Designing a nanobody against YfcL

Our site centres on a phenylalanine, a large aromatic side chain on a helix, with two aspartates about a turn before it and glycine a turn after. It belongs to our target, the YfcL protein of Gammaproteobacteria, and the sequence we use may cover just one domain.

Here is the target: MNMIQQYEEKLSCLIDQMVETASDDELFAGGYLRGHISLSAAECELNGIASIDVMKEAVDTSIAQAQSELTPADQLIVKDMWQQLQSRTSV

And here is the starting nanobody: EVQLLESGGGEVQPGGSLRLSCAASGFTISDYKMHWYRQAPGKQREWVSTISRSGSTEYASSVKGRFTISRDNAKNTLYLQMSSLRAEDTAVYYCAKFSYDEETRIIVIYWGQGTLVTVKP

Modelled complex:
Amino acid sequence: MNMIQQYEEKLSCLIDQMVETASDDELFAGGYLRGHISLSAAECELNGIASIDVMKEAVDTSIAQAQSELTPADQLIVKDMWQQLQSRTSV
Amino acid sequence: EVQLLESGGGEVQPGGSLRLSCAASGFTISDYKMHWYRQAPGKQREWVSTISRSGSTEYASSVKGRFTISRDNAKNTLYLQMSSLRAEDTAVYYCAKFSYDEETRIIVIYWGQGTLVTVKP
Repeated sequence: MNMIQQYEEKLSCLIDQMVETASDDELFAGGYLRGHISLSAAECELNGIASIDVMKEAVDTSIAQAQSELTPADQLIVKDMWQQLQSRTSV
Repeated sequence: EVQLLESGGGEVQPGGSLRLSCAASGFTISDYKMHWYRQAPGKQREWVSTISRSGSTEYASSVKGRFTISRDNAKNTLYLQMSSLRAEDTAVYYCAKFSYDEETRIIVIYWGQGTLVTVKP
């Protein structure tokens, strides 16, 4: 498993832990982020990218481009969860 | 099977009113947040309004004070009462349910077919 796939798996496991006893908002944020993380990881691999920093930037961009489909409250919850995930997987 | 069926769209004059309905089946609308979205020609689909499980409501700034979201739990139906309509409100209106997919563990969005609202000069 390459570095991008390993990072994606680590993020997925953390999301599962964070949403285990979650409110509807937290379950939503986890599922929403998982979709964007998976898309960004696939794009990195297709382009031959192995940098976790580049993958993080791809996730940031992917979320920013899709923000108009979220309520303001959901935008904040998603952003907060993404920041927590990055903090907990810091190298 | 989750199904959402919008109705009530049509042509109105500026300043007019319309009431949109979204008949839901396959789930109980009061167990979920329910949403209205709209998509104008050539633009991205945008959020309009939300009603929470408890009945709390939120609105996009562009429609606040003019639109009212509500539901009738006995009829399993979501509503959007629109008033003081403007040309910029011309769009296809969709109701939506966000669902967590247990198999993939991602969010799946269920959309209706949409109902067209046209505000004419």

Every structure and every verdict on binding here comes from computation, not experiment. Residues are numbered sequentially along each chain, without an antibody scheme. In each round, a script makes substitutions in the running best, which at first is the starting nanobody. The binder's variable loops are called CDR1, CDR2 and CDR3.

Round 1. We begin in CDR3 with F98T, R105N and I106L. The starting nanobody cannot be placed reliably on the target, so we cannot say what the old residues touch. Predicted binding is reduced. The variant's placement is also uncertain, and we keep the starting sequence.

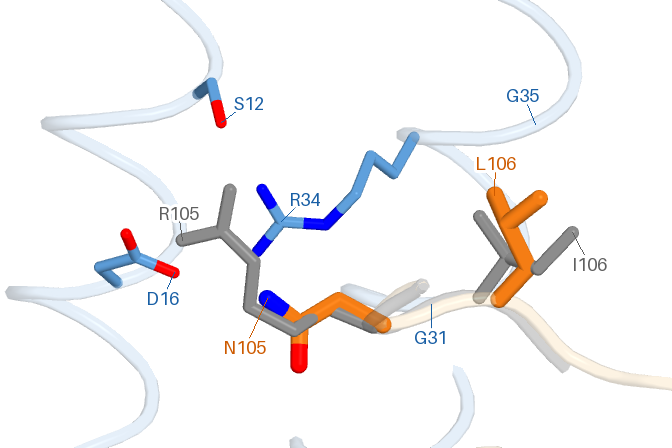
Binder substitutions R105N and I106L with target D16, R34 and G35, showing old side chains in gray, new ones in orange and target residues in blue. Here and below, any dashes link polar atoms that lie close in one sampled model; a bond that most other predictions lack is treated as absent in the text.

Round 2. Two arginines with unknown partners give way to uncharged residues, through R53L in CDR2 and R105Y in CDR3. The pair is computed to be unfavorable. No trustworthy arrangement emerges to tell us why.

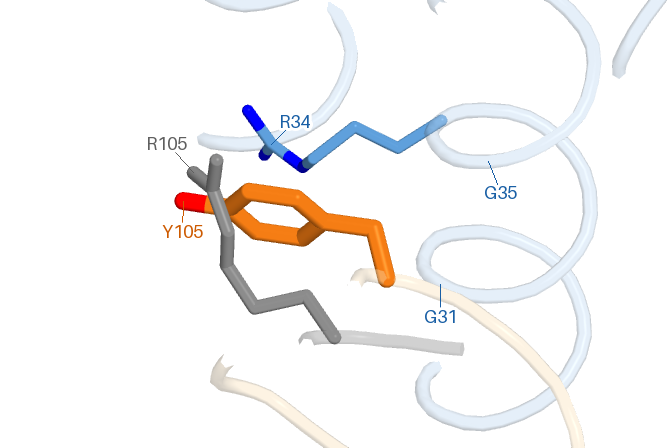
Binder substitution R105Y, with the designs superimposed, alongside target G31, R34 and G35.

Round 3. Next come E58N in CDR2 and Y100E and I106H in CDR3, again without known contacts. This variant underperforms in silico. Its CDR3 is more polar, but with the docking unresolved we cannot tie the loss to that.

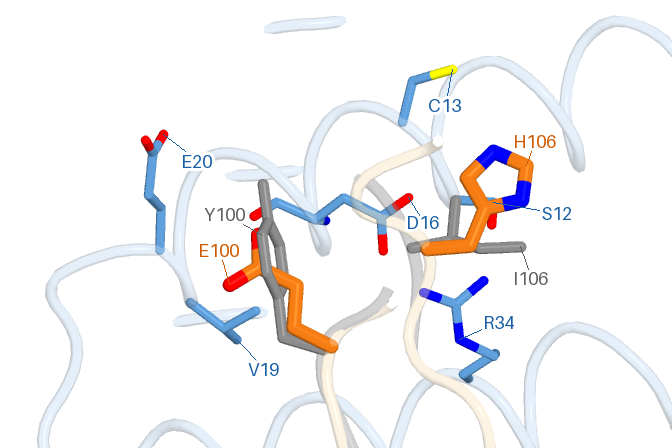
Binder substitutions I106H and Y100E, with the designs superimposed, alongside target D16, V19, E20 and R34.

Round 4. R105F alone exchanges a flexible, positive CDR3 side chain for a hydrophobic ring. It is expected to reduce affinity. Here we know which substitution is responsible, though we have no dependable structure to explain it.

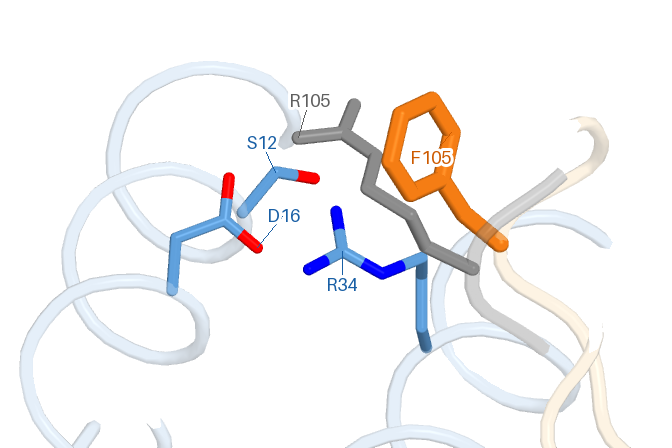
Binder substitution R105F with target S12, D16 and R34.

Round 5. R105D reverses the charge at the same position, while I107Y puts an aromatic ring two residues along. The combination is computed to be unfavorable. Contacts are uncertain both before and after, so the cause stays open.

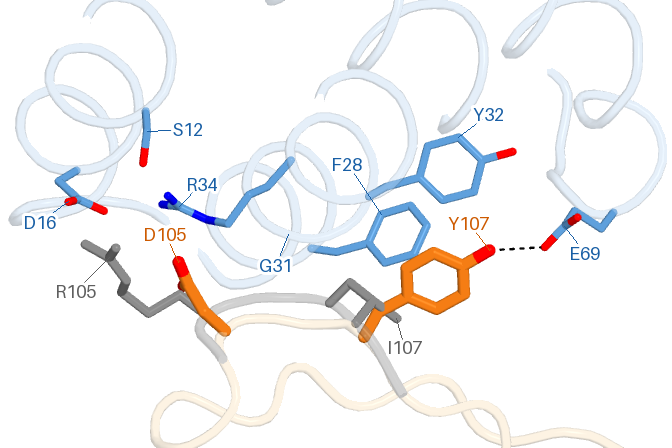
Binder substitutions I107Y and R105D with target D16, F28, Y32 and R34.

Round 6. F98Y, Y100W and I106Y enlarge three CDR3 side chains and leave each able to donate a hydrogen bond. Predicted binding is reduced. The extra aromatic bulk does not settle the nanobody into a credible position.

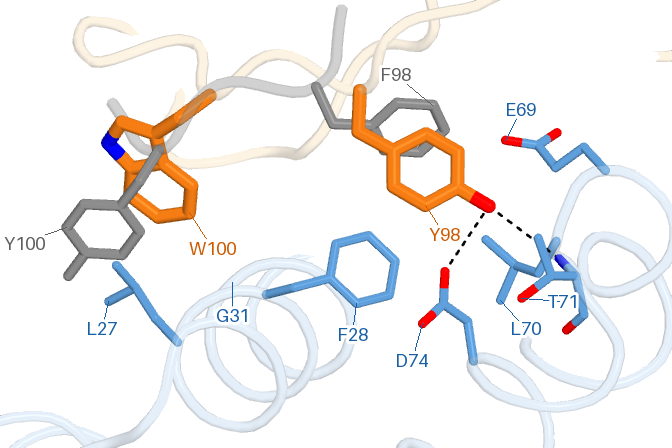
Binder substitutions F98Y and Y100W with target L27, F28, G31 and L70.

Round 7. Staying in CDR3, R105S shortens one side chain, I106L moves a branch point and I107W adds a large ring system. The design underperforms in silico, and its placement is too doubtful to interpret.

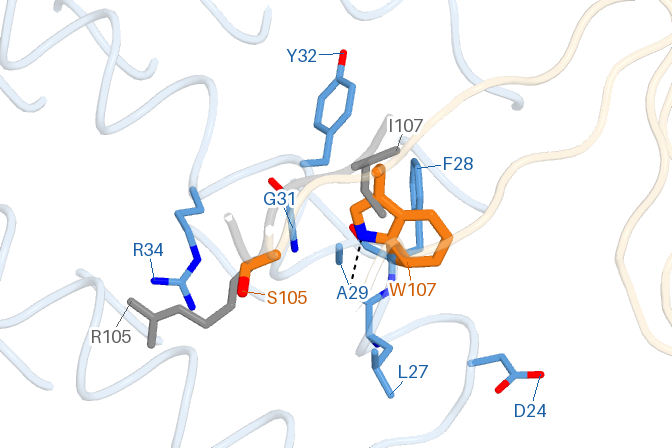
Binder substitutions I107W and R105S with target F28, G31, Y32 and R34.

Round 8. R105F returns, now with I106T, which makes its neighbor smaller and more polar. Together they are expected to reduce affinity. There are no reliable contacts to inspect, and the starting nanobody is still the running best.

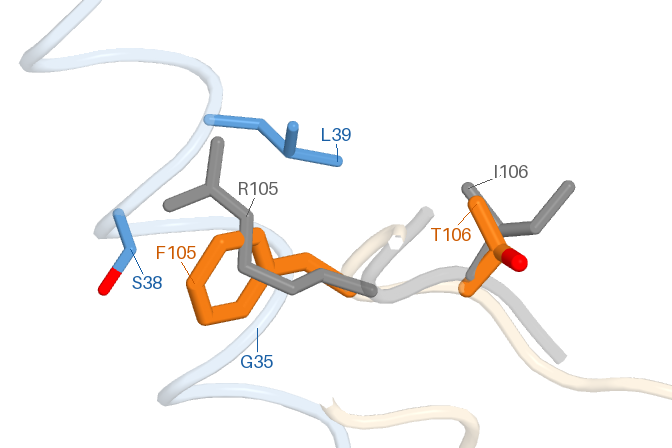
Binder substitutions R105F and I106T, with the designs superimposed, alongside target G35, S38 and L39.

Round 9. S52R in CDR2 joins E102Y and I106F in CDR3, all at positions without established partners. Predicted binding is improved, and all three are carried forward. We also have an interface we can read. Binder R52 forms a salt bridge with target D25, binder Y102 grazes target L27, and binder F106 lies against target R34, G35 and S38. Glycine leaves room on a helix surface, so a flat ring plausibly fits over G35, while arginine complements the acidic D25. Because the substitutions arrive together, none can take the credit alone.

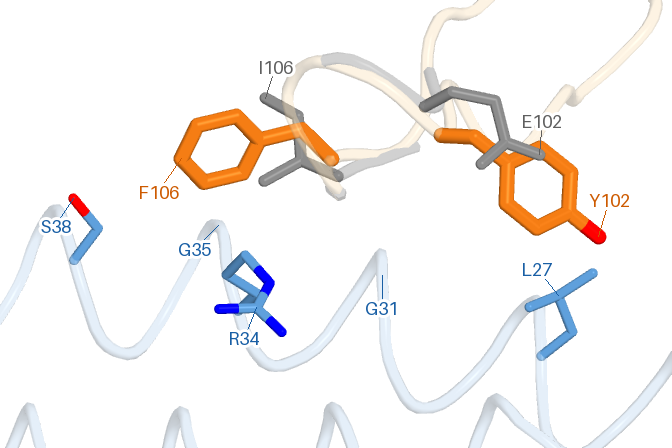
Binder substitutions I106F and E102Y with target L27, R34, G35 and S38.

Round 10. Now consider R105Y in CDR3. The binder's arginine rests against target D16 and R34, making a salt bridge with the former and a backbone hydrogen bond to the latter, although it brings its positive charge close to that of R34. The substitution is computed to be strongly unfavorable. The nanobody can no longer be placed with confidence. Perhaps a bulky, rigid ring is hard to accommodate at this point in the loop.

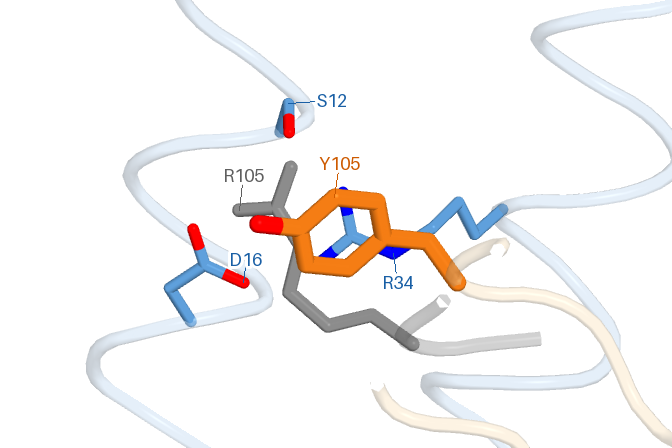
Binder substitution R105Y, with the designs superimposed, alongside target S12, D16 and R34.

Round 11. Y100F removes a hydroxyl from the CDR3 ring that touches target L27 and G31, and F106S removes the ring covering target R34, G35 and S38. Predicted binding is greatly reduced, and the docking becomes uncertain. Serine probably cannot cover the helix as phenylalanine does, but the missing hydroxyl may matter too.

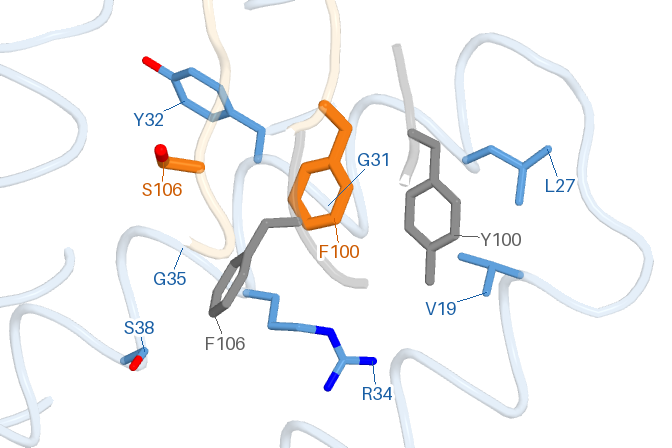
Binder substitutions Y100F and F106S with target L27, G31, R34, G35 and S38.

Round 12. R105G deletes the CDR3 side chain that pairs with target D16 and lies beside target R34. This is expected to enhance affinity, and it enters the running best. The salt bridge and side-chain packing are gone, while the backbone hydrogen bond to R34 survives. Relief from crowding and charge repulsion, or glycine's freedom to bend the loop, may outweigh the lost ion pair. A salt bridge has to be judged together with its surroundings.

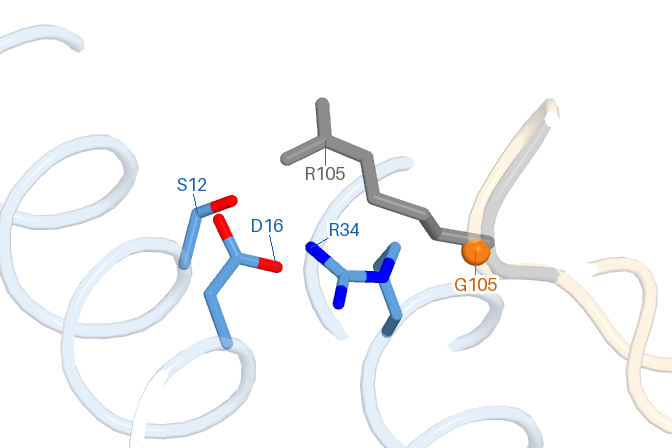
Binder substitution R105G with target S12, D16 and R34.

Round 13. Here we combine R52H in CDR2 with G105L and I107L in CDR3. Beforehand, binder R52 pairs with target D25, binder G105 hydrogen bonds to target R34, and binder I107 nestles against target F28, G31 and Y32. The variant underperforms badly in silico. H52 has no stable partner. L105 keeps the hydrogen bond and adds packing against R34, and L107 keeps its neighbors and gains a hydrogen bond between its backbone and that of G31. Elsewhere, binder F98 moves from target F28 to L70, while binder K33 and Y100 pick up F28. The lost salt bridge or this rearrangement could be responsible, and the added contacts evidently do not compensate.

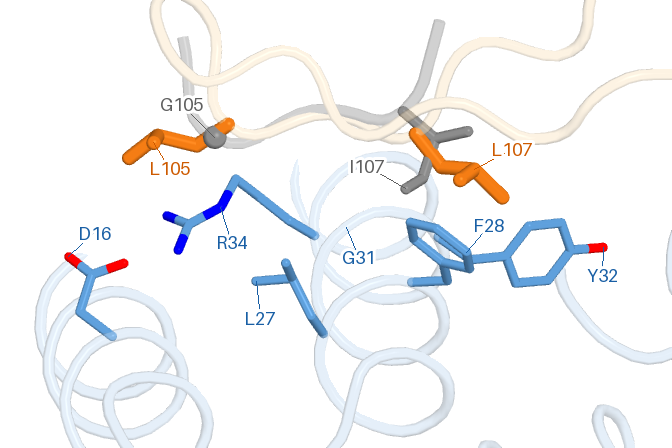
Binder substitutions I107L and G105L with target F28, G31, Y32 and R34.

Round 14. E58K reverses a CDR2 charge that only brushes target T71, P72 and A73, and F106I restores isoleucine where the CDR3 ring meets target R34 and G35. The pair is expected to reduce affinity sharply, and no convincing complex remains. As in round 11, losing F106 is a plausible cause, but again a second substitution prevents a clean assignment.

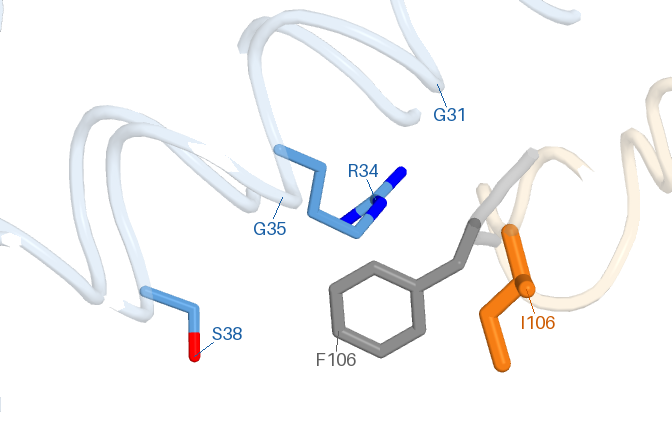
Binder substitution F106I, with the designs superimposed, alongside target R34, G35 and S38.

Round 15. Y100M puts a flexible chain in place of the CDR3 ring that now contacts target V19, L27 and G31. It is computed to be highly unfavorable. The nanobody shifts, and M100 meets target F28 and G31. Binder R53 gains contact with target D24, and binder Y102 reaches target I15 and hydrogen bonds to D16. However, target R34 loses its hydrogen bond with binder G105 and its packing with F106, and binder I107 leaves target G31. The tyrosine seems to help hold the whole loop in register.

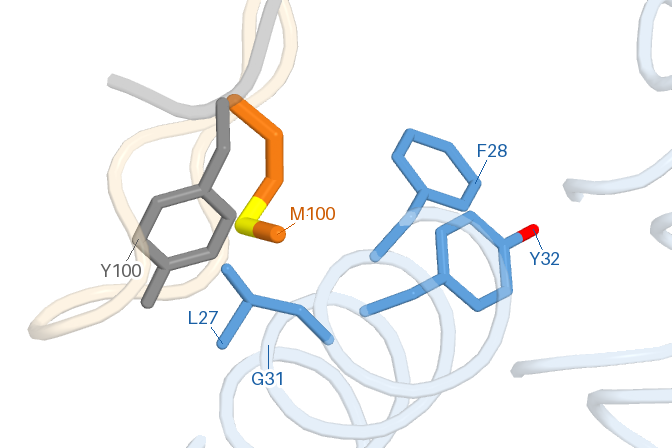
Binder substitution Y100M, with the designs superimposed, alongside target L27, F28 and G31.

Round 16. We turn to K33N in CDR1, with R52A and E58F in CDR2. Binder K33 forms salt bridges with target D25 and D74, binder R52 also pairs with D25, and binder E58 skims target T71, P72 and A73. Predicted binding is severely reduced, and the placement becomes unreliable. Removing two positive partners from an acidic patch is the likely reason, though the three effects cannot be separated.

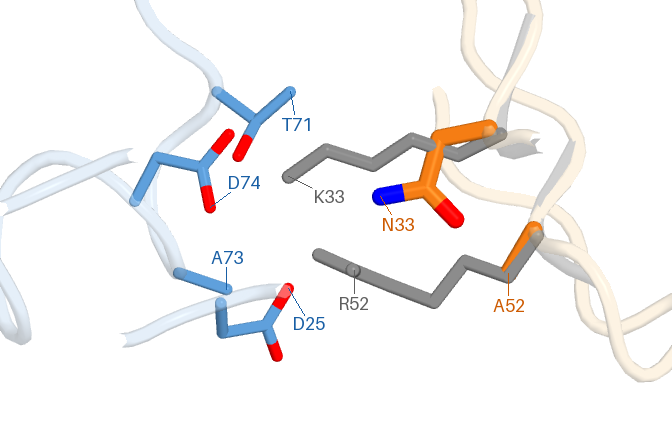
Binder substitutions K33N and R52A, with the designs superimposed, alongside target D25 and D74.

Round 17. F98H brings a smaller, more polar ring to the CDR3 position that leans on target F28. The variant underperforms by a wide margin in silico. H98 still touches F28, so the contacts do not explain the drop.

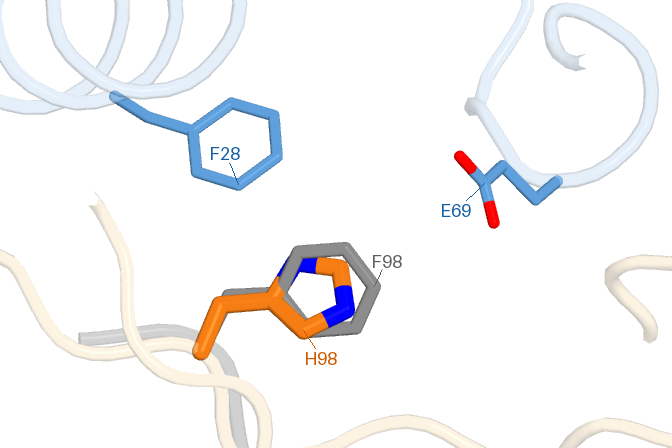
Binder substitution F98H with target F28 and E69.

Round 18. Working again from the round 12 design, we pair F98H with I109T, also in CDR3. Binder F98 contacts target F28, whereas I109 has no lasting contact with the target. The combination is computed to be favorable and becomes the running best. H98 stays against F28, and T109 finds no steady partner. Comparison with round 17 shows that I109T makes the difference when histidine is present. It may act through the loop's shape, but the contacts reveal no mechanism.

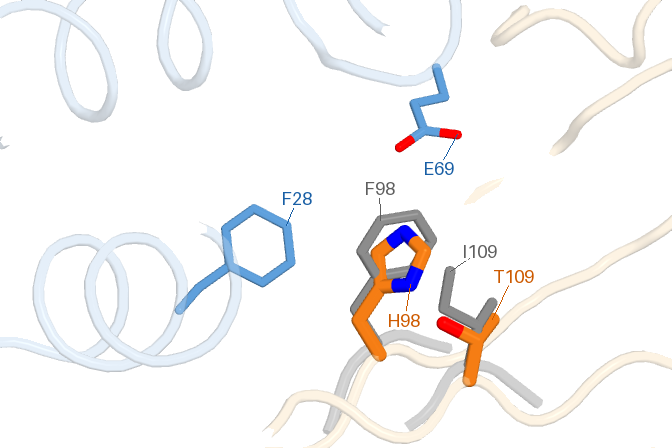
Binder substitutions F98H and I109T with target F28 and E69.

The best design overall carries S52R, F98H, E102Y, R105G, I106F and I109T: EVQLLESGGGEVQPGGSLRLSCAASGFTISDYKMHWYRQAPGKQREWVSTIRRSGSTEYASSVKGRFTISRDNAKNTLYLQMSSLRAEDTAVYYCAKHSYDYETGFIVTYWGQGTLVTVKP

Its predicted binding is greatly improved over the start, although confidence in the modelled interface is only moderate.

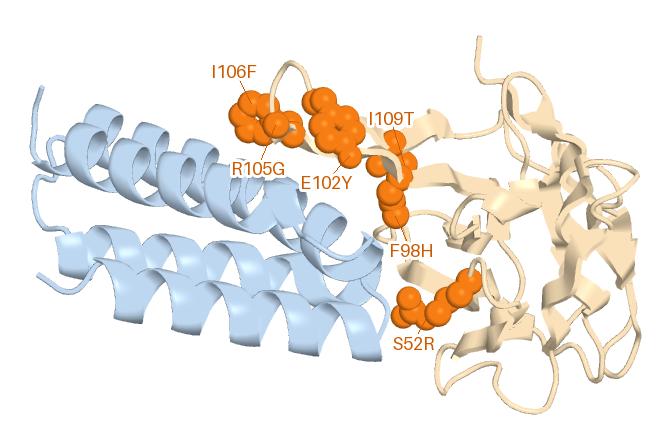
The whole final complex, with the target in pale blue, the binder in pale orange and side chains that differ from the start as orange spheres.

So what does this target want? The predictions favor a CDR3 that lays aromatic and hydrophobic side chains along its helix. Binder Y100 and Y102 cover target L27, binder I107 meets target F28, G31 and Y32, and binder F106 covers target R34, G35 and S38. Glycine does best among the residues tried at binder position 105, where the backbone bonds to target R34. At position 98, a ring faces target F28, with histidine favored only alongside T109.

Around that core, the models favor positive side chains facing the acids: binder K33 with target D25 and D74, R52 with D25, and R53 with D24. The binder's framework residues Y37 and W47, never varied here, add packing and hydrogen bonds along target S68 to P72.

The predictions argue against an aromatic ring at binder position 105, methionine at 100 and histidine at 98 on its own. Less directly, since the evidence comes from combined substitutions, they also argue against giving up the ring at 106 or the positive charges at 33 and 52.